Shaping a helical minibinder against a CGNR zinc finger protein

The surface this binder covers is made of several helices and the loops beside them, with exposed tyrosines, a few acidic side chains and many lysines and arginines. It belongs to a zinc finger CGNR domain-containing protein from Bacillales, and the sequence shown may be just one domain. All structures and binding effects described here are inferred by computation, and none has been observed experimentally.

Target sequence: MEYYNELWFSFTFDLLNSYDPYYEEPERLDSPEQLNNLLQKYGVLCDETVALKELTAVRAYRDRLRDLIISGSDEQLGEFLTESELRSPLRPRLNAQGDGNFRYVYNPPDKNTGSLADRILAVCSRTLGRELTLYGRPRLKVCVSDPCREIFSDHSKNGLQRFCSKRCSTRYHVKKHRESQ

Starting binder: DDEEERERLRRKSFKSFLLQLKIHFRTELKEFLRELKRDIKEEEEDGPNEEGIRDLIRLIEDDFQEFVKRVAKFLKLRMRDFRQQQAELERRR

Backbone model:
């Protein structure tokens, strides 16, 4: 069994949702410092200096991932995630749990396997791959509460979640009520 | 000696944990303020009315509830990560 890394989950979705044109300041990753803050927040590859070229590459990867999730075929998404991990391989470790059970834990790629941006993409690709294998493509959704464009993973029991948050559910239903009057 | 080195590493791990907590709180607060500003702007554009004010209060309550949920979630995640780091340092005995 592979360890479910909730910090990598939160990091990956914060990255995917770091650009939103609805806000006055739409780009949350507008400097190397802001990318460093995101990495530090989740303890992901946070012992390195972030260069401007790495920031540029990370934003491009984020945008590509969003496009693939929203409109790419299953094959296109799967091939991109696979290639990303092959380019900068994660480091498996088999950890004893203390009760005779073991779990795989994956560490980020070594510094010598690729750029910071490539290694960040590998972390995100493992995370998305785990979401896809556990829950399937239909549960990787975009919030339907216009103008929200948050990508989220539907972990609900029935798989019928439509909104990334209660706030977006409230906004949607308020608008529908006003339109019916 | 070995015990002195282990204690140094434990203190370094603790300082890192505190830094990550500070960053988590700061960034979640910043996101909450962004959501609050958006809620106010959307309602301002719709114009003043009693129903609109009730809707705004409801959205602010939802934003605040979401903030509390996110903070509570990552406090649990940070504590678990810190405990794992401390356990690993103990195994070096």
């Amino acid at each position: 069994m592979e360890y479910y890394n909730e910090l990598w989950f939160s990091f990956t979705f914060d990255l995917l949702n770091s650009y939103d044109p609805y806000y006055e300041e739409p780009e949350r990753l507008d400097s190397p410092e802001q990318l460093n803050n995101l990495l530090q927040k989740y303890g992901v590859l946070c012992d390195e200096t972030v260069a401007l070229k790495e920031l540029t590459a990370v934003r491009a990867y984020r945008d590509r991932l969003r496009d693939l999730i929203i409109s790419g075929s299953d094959e296109q998404l799967g091939e991109f995630l696979t290639e990303s991990e092959l380019r900068s391989p994660l480091r498996p470790r088999l950890n004893a749990q203390g009760d005779g059970n073991f779990r795989y834990v994956y560490n980020p790629p070594d510094k010598n396997t690729g750029s910071l941006a490539d290694r960040i993409l590998a972390v995100c690709s493992r995370t998305l791959g785990r979401e896809l294998t556990l829950y399937g493509r239909p549960r990787l959704k975009v919030c339907v509460s216009d103008p929200c464009r948050e990508i989220f993973s539907d972990h609900s029991k029935n798989g019928l979640q439509r909104f990334c948050s209660k706030r977006c559910s409230t906004r949607y239903h308020v608008k529908k009520h006003r339109e019916s009057q | 000696d070995d015990e002195e080195e282990r204690e140094r590493l434990r203190r370094k791990s603790f300082k890192s944990f505190l830094l990550q907590l500070k960053i988590h709180f700061r960034t979640e607060l910043k996101e909450f303020l962004r959501e609050l500003k958006r809620d106010i702007k959307e309602e301002e554009e719709d114009g003043p009315n009693e129903e609109g004010i009730r809707d705004l209060i409801r959205l602010i309550e939802d934003d605040f509830q979401e903030f509390v949920k996110r903070v509570a979630k990552f406090l649990k995640l940070r504590m678990r990560d810190f405990r794992q780091q401390q356990a690993e340092l103990e195994r070096r005995r």

The binder has 93 residues and lays two helices on the target. The first runs past target Q40, K41, R28, Y22 and Y23, while the second meets target V174, T170, E6 and L7. Both reach target R167 and R178. Each mutant is made from the best design so far and compared with it. Replacements are always in the binder, and target residues are marked as such.

What does R80Q do in the second helix? It is predicted to be neutral. R80 forms a salt bridge with target E6, whereas glutamine finds no lasting partner. That charge pair appears dispensable, and the starting design stays.

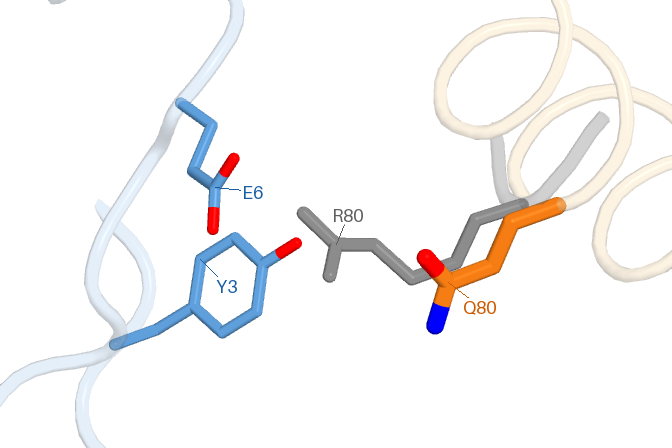
R80Q near target Y3 and E6, with the old side chain in gray, the new one in orange and target residues in blue. These views use one predicted model apiece and draw its polar contacts as dashes; a bond that most other predictions lack is treated as absent in the text.

How does the charge reversal E66R fare? The modelled interaction is about as strong as before. E66, in the second helix, only grazes target S165, while arginine reaches a salt bridge with target E150. Binder E51 also gains a hydrogen bond to target H177. New polar contacts may only repay the cost of shedding water, and the replacement is not kept.

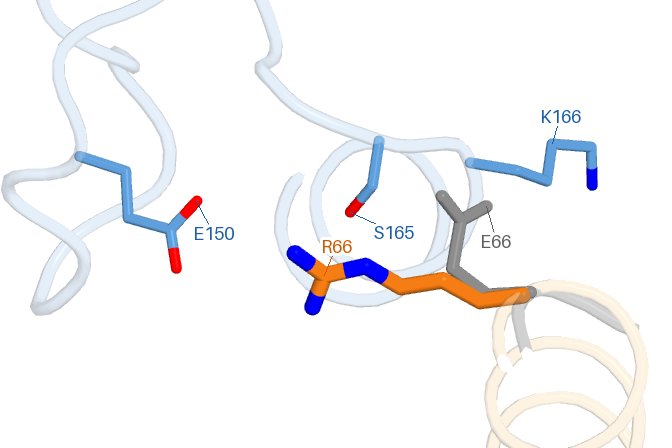
E66R with target E150, S165 and K166.

What happens with R38H/D62W, one replacement in each helix? The pair is predicted to weaken binding. R38 originally rests on target Y22 and Y23, close to the like charges of target R167 and R171. D62 lies against target K166 and R167, pairing with the lysine and hydrogen bonding to target T170. The mutant cannot be placed reliably, so its contacts are unknown. Tryptophan may be too bulky here, but either replacement could be responsible.

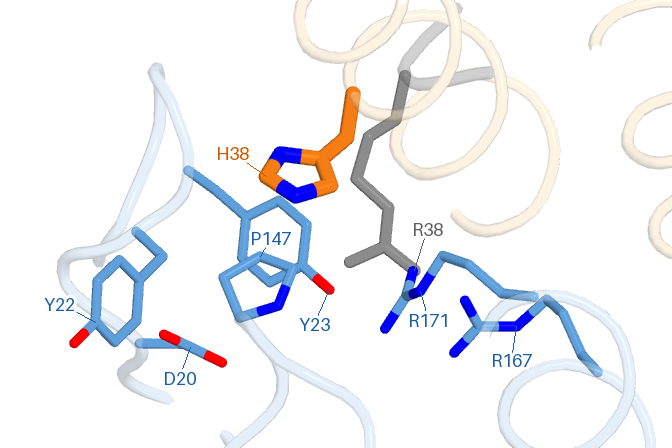
R38H with target Y22, Y23, R167 and R171.

Where does L19V/D39H/K73N land? It comes out behind in the prediction. Position 19 brushes target Q40 with either side chain, and N73 gives up a faint contact with target S10. H39 loses the salt bridge that D39 makes to target R167, and binder E35 loses its own as well. Poorer charge pairing around that arginine is a plausible cause, though no replacement is tested alone.

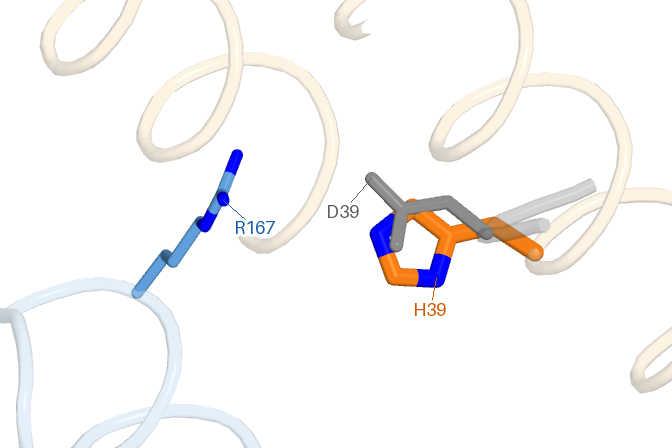
D39H beside target R167.

What is the effect of I23W/H24W/T27F/Q84V? The modelled interaction gets much weaker. In the first helix, I23, H24 and T27 all lie against target K41, with H24 and T27 hydrogen bonding to it and I23 also touching target Q40. Q84, in the second helix, scarcely meets target Y3. No dependable binding arrangement emerges for the mutant. Large rings probably crowd the lysine while removing its polar partners.

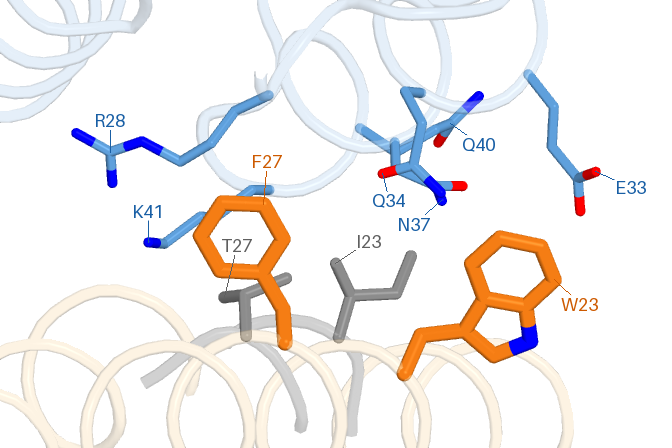
I23W and T27F with target N37, Q40 and K41.

How does R38Y/L59N/R80A/R93P compare? The set is predicted to be neutral and is dropped. Y38 retains contact with target Y22 and Y23, adds a hydrogen bond to the backbone of target E24 and removes a positive charge near the target's arginines. However, N59 largely gives up leucine's packing on target T170 and R171, and A80 loses the bridge to target E6. Position 93, at the binder's end, stays clear of the target. Gains and losses may cancel.

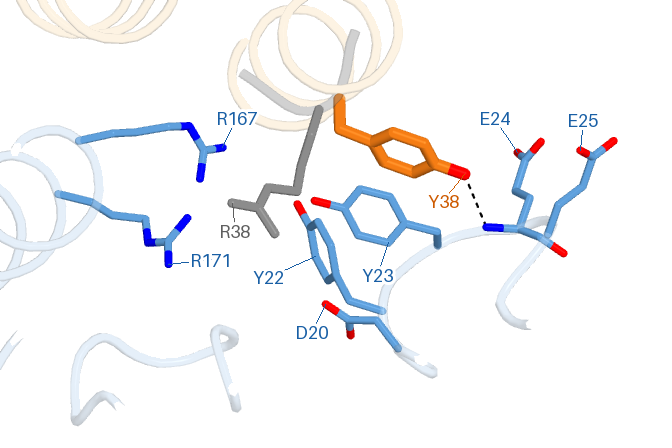
R38Y with target Y22, Y23, E24, R167 and R171.

What comes of E31A/E51D/E88Q? Predicted binding is essentially unchanged, so the starting design remains. Alanine in the first helix abandons both the packing and the salt bridge of E31 with target R28. Positions 51 and 88, in the second helix, have only glancing contacts to lose. The pairing with target R28 does not look essential.

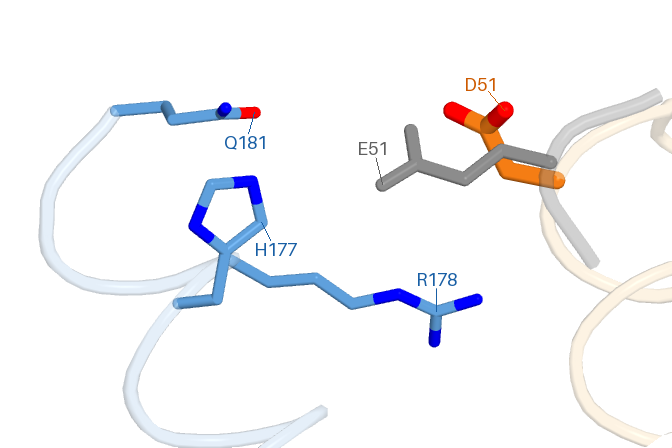
E51D near target H177, R178 and Q181.

What about E31Y/R34E/E51W/D55I? This mutant comes out level in the prediction and is set aside. Y31 lies on target R28, and E34 turns a repulsion from that arginine into a salt bridge, though it now sits near the acidic target E25. W51 rests on target H177. I55 keeps the contact with target V174 but cannot pair with target R178 as aspartate does. Binder T27 also lets go of target K41, so the new contacts may simply offset the lost ones.

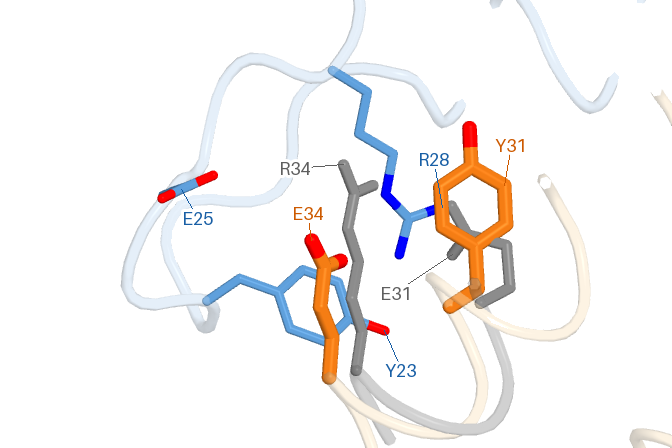
R34E and E31Y with target Y23, E25 and R28.

What does Q20G do in the first helix? It is predicted to strengthen binding and becomes the best design so far. Glutamine only skims target Q40 and G43, and glycine only skims target Q40 and K41, so direct contacts explain little. Nearby, binder K12 gains a salt bridge with target D47 and L19 settles onto target Q40, while T27 and R34 lose some packing. Glycine usually destabilizes a helix, but removing the side chain may let this stretch sit closer.

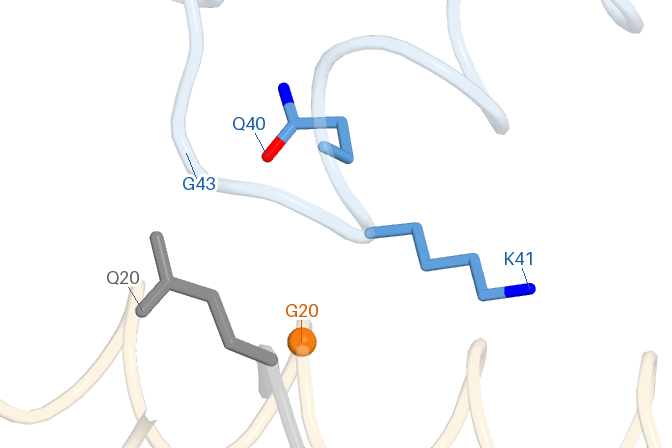
Q20G with target Q40, K41 and G43.

How does the shorter acid of E35D perform? It is predicted to be neutral and is not adopted. Like glutamate, aspartate at this first-helix position hydrogen bonds to target Y23 and forms a close salt bridge with target R167. Either length seems able to deliver the carboxylate.

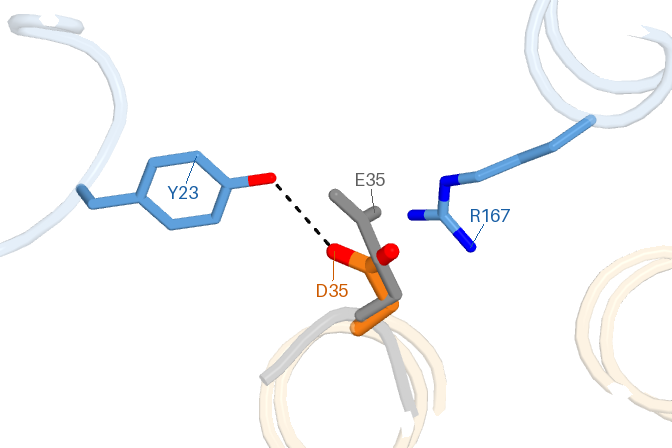
E35D with target Y23 and R167.

And the combination L19E/L29I/E35D? Again the modelled interaction holds steady, and the mutant is left behind. D35 preserves the same contacts, and position 29 has no stable contact with the target either way. E19 loosens leucine's packing on target Q40 at no evident cost.

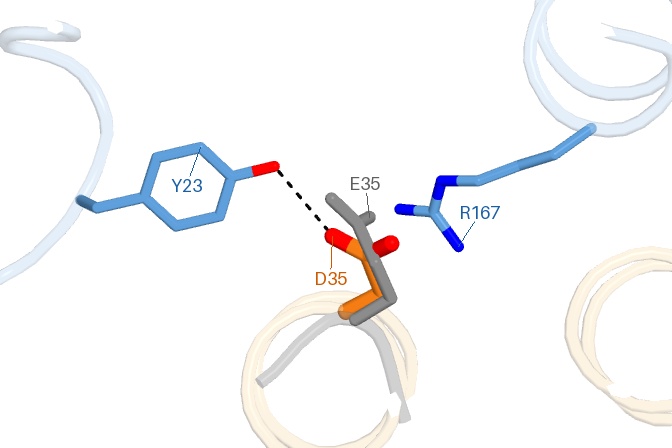
E35D in the combined mutant, with target Y23 and R167.

What follows from S16Q/K30R/E31D, all in the first helix? The mutant comes out ahead in the prediction, and all three replacements are carried forward. S16 hardly reaches target C46, whereas the longer glutamine hydrogen bonds to target D47. R30 makes a faint new contact with target Q34, and D31 keeps the salt bridge to target R28 with less packing. The new hydrogen bond is the most obvious explanation, although its share cannot be separated.

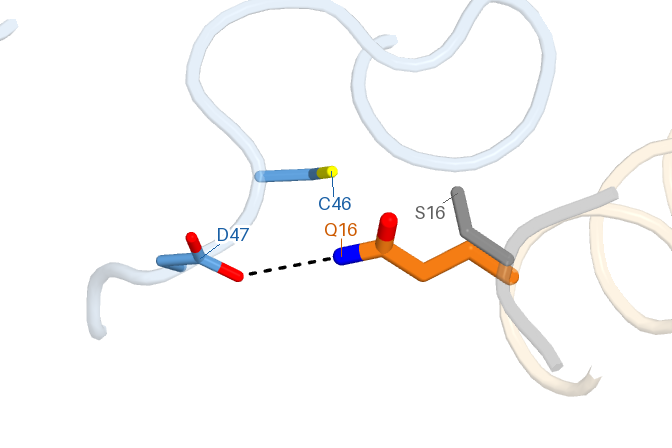
S16Q with target C46 and D47.

How does L19W/R34S/R78V turn out? It is predicted to be deleterious. W19 still lies on target Q40, and S34 still touches target Y23 while removing a repulsion from target R28. In the second helix, R78 rests on target L7 and hydrogen bonds to the backbone of target K41, but valine loses that bond and most of the packing. The links from binder Q16 to target D47 and binder D39 to target R167 also vanish. Together these losses may outweigh the charge relief.

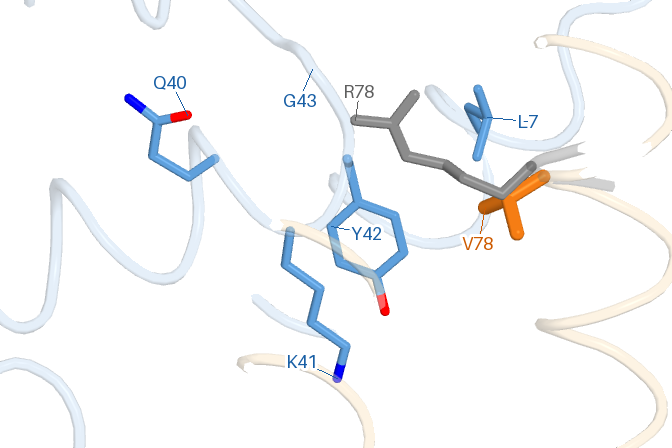
R78V with target L7, K41 and Y42.

What is the result of R26K/E28Y/D55N/L77K? The set is predicted to weaken binding greatly. K26 loses a slight contact with target N37. Y28 and N55 give up salt bridges to target K41 and R178, respectively. K77 still lies against target E6 and L7, but puts a charge beside that nonpolar leucine. Binder F74 and R78 also lose hold of target K41. Removing acids and adding positive charge probably suits this basic surface poorly.

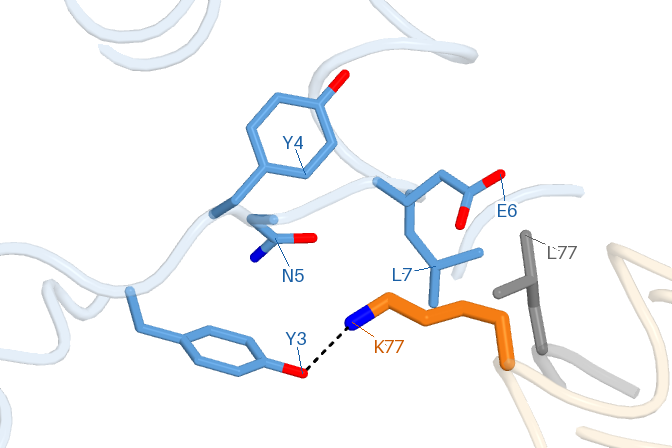
L77K with target E6 and L7.

Where does H24R/D63T/E88D leave the design? It falls far behind in the prediction. R24 still touches target K41 but now sets positive charge against positive charge. T63 reduces a salt bridge with target R167 to a hydrogen bond, and D88 loses one with target R93. Binder E35 also loses its hydrogen bond to target Y23. All three replacements worsen the charge pairing, which may explain the size of the drop.

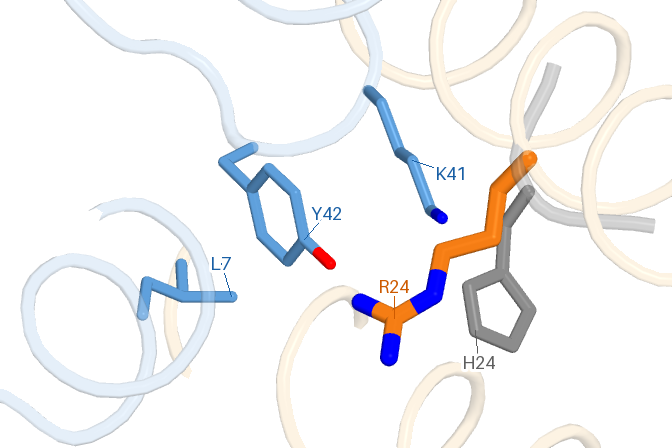
H24R with target L7, K41 and Y42.

What does R38Y/D62A bring? The modelled interaction gets stronger, and this becomes the best design so far. Tyrosine removes the positive charge beside target R167 and R171, lies against target Y22 and Y23, and hydrogen bonds to the backbone of target E24. A62 surrenders aspartate's polar bonds to target K166 and T170 but fits against target R167 and T170. R38Y also appears in an earlier neutral mutant, so any benefit may depend on its company, perhaps on keeping L59 or having a small residue at 62.

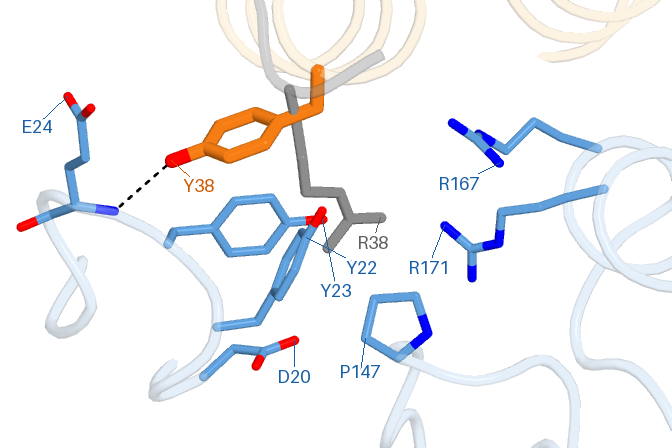
R38Y with target Y22, Y23, E24, R167 and R171.

How does T27D/E44V/R80A/Q84H do? It is predicted to be beneficial, and all four replacements are kept. In the first helix, D27 exchanges threonine's hydrogen bond to target K41 for packing and a salt bridge, while binder E28 loses its bridge to that lysine. Binder E35 gains one with target R171. V44, A80 and H84 have no lasting target contacts, so the pairing with target E6 is gone. A better placed acid beside the lysine is a reasonable, unproven explanation.

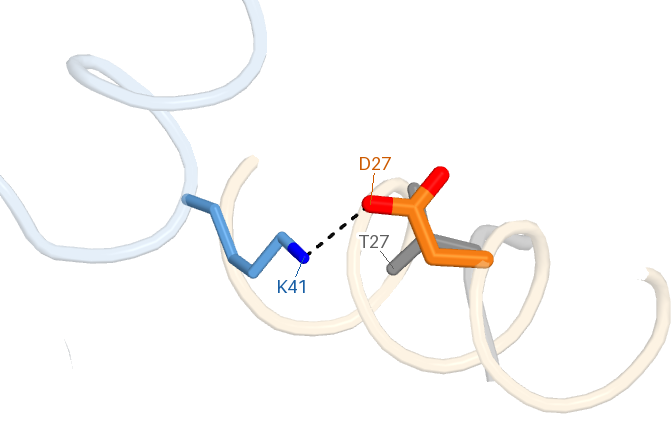
T27D beside target K41.

What happens with R34K/R70E/R78W? The mutant is predicted to weaken binding and is discarded. K34, like arginine, touches target Y23 and sits near the positive target R28. E70 removes a repulsion from target R167 without finding a partner. W78 spreads over target L7, Y42 and G43 but loses the backbone hydrogen bond to target K41. Binder F74 comes away from target K41 and Y42, and Q16 shifts off target D47. The large ring may displace more useful contacts than it makes.

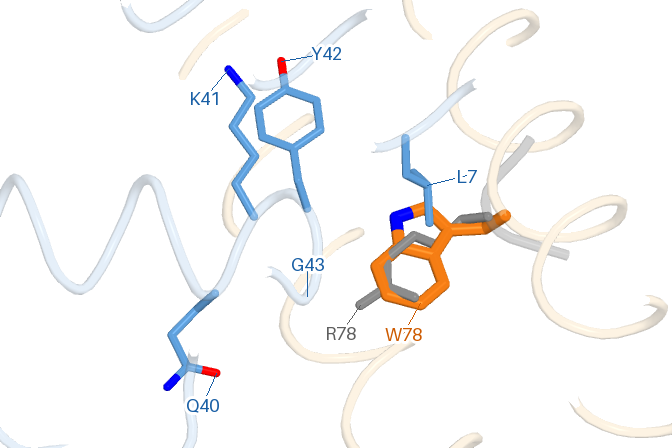
R78W with target L7, K41, Y42 and G43.

The best design overall carries S16Q/Q20G/T27D/K30R/E31D/R38Y/E44V/D62A/R80A/Q84H. It comes out far ahead of the starting design in the prediction, and its interface is modelled with confidence.

Final binder: DDEEERERLRRKSFKQFLLGLKIHFRDELRDFLRELKYDIKEEVEDGPNEEGIRDLIRLIEADFQEFVKRVAKFLKLRMADFRHQQAELERRR

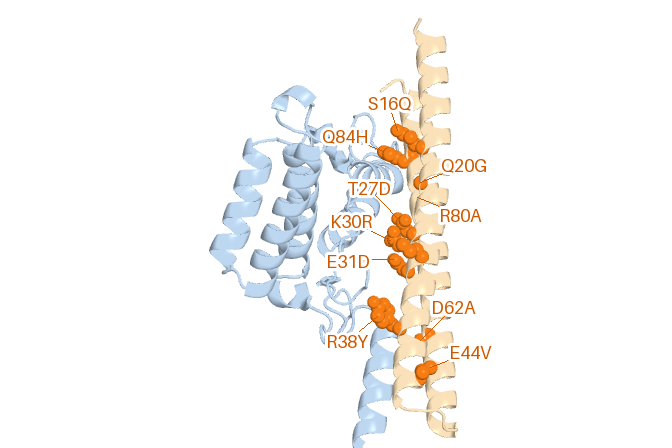
The final complex, with the target in pale blue, the binder in pale orange and side chains that differ from the start as orange spheres.

The predictions favor a binder that surrounds target K41 with moderately sized side chains and an acid, as I23, H24 and D27 do. From the second helix, F74 adds packing and R78 bonds to that lysine's backbone, while L77 rests on target L7. Nearby, they favor glycine at 20, with K12 and Q16 reaching target D47. Across target R167, R171 and R178, they favor acids at binder positions such as 35, 43, 46 and 55, although the one at 55 is lost in a neutral mutant. Tyrosine at 38 against target Y22 and alanine at 62 against target T170 are favored as a pair.

The predictions disfavor clustered aromatic rings or added positive charge beside target K41, mutants that replace R78, and mutants that remove D39 or D63 near target R167. These warnings all come from combined replacements, so they apply more firmly to regions than to single residues. Salt bridges from positions 31 and 80 appear optional, and an added contact alone is no assurance of stronger predicted binding.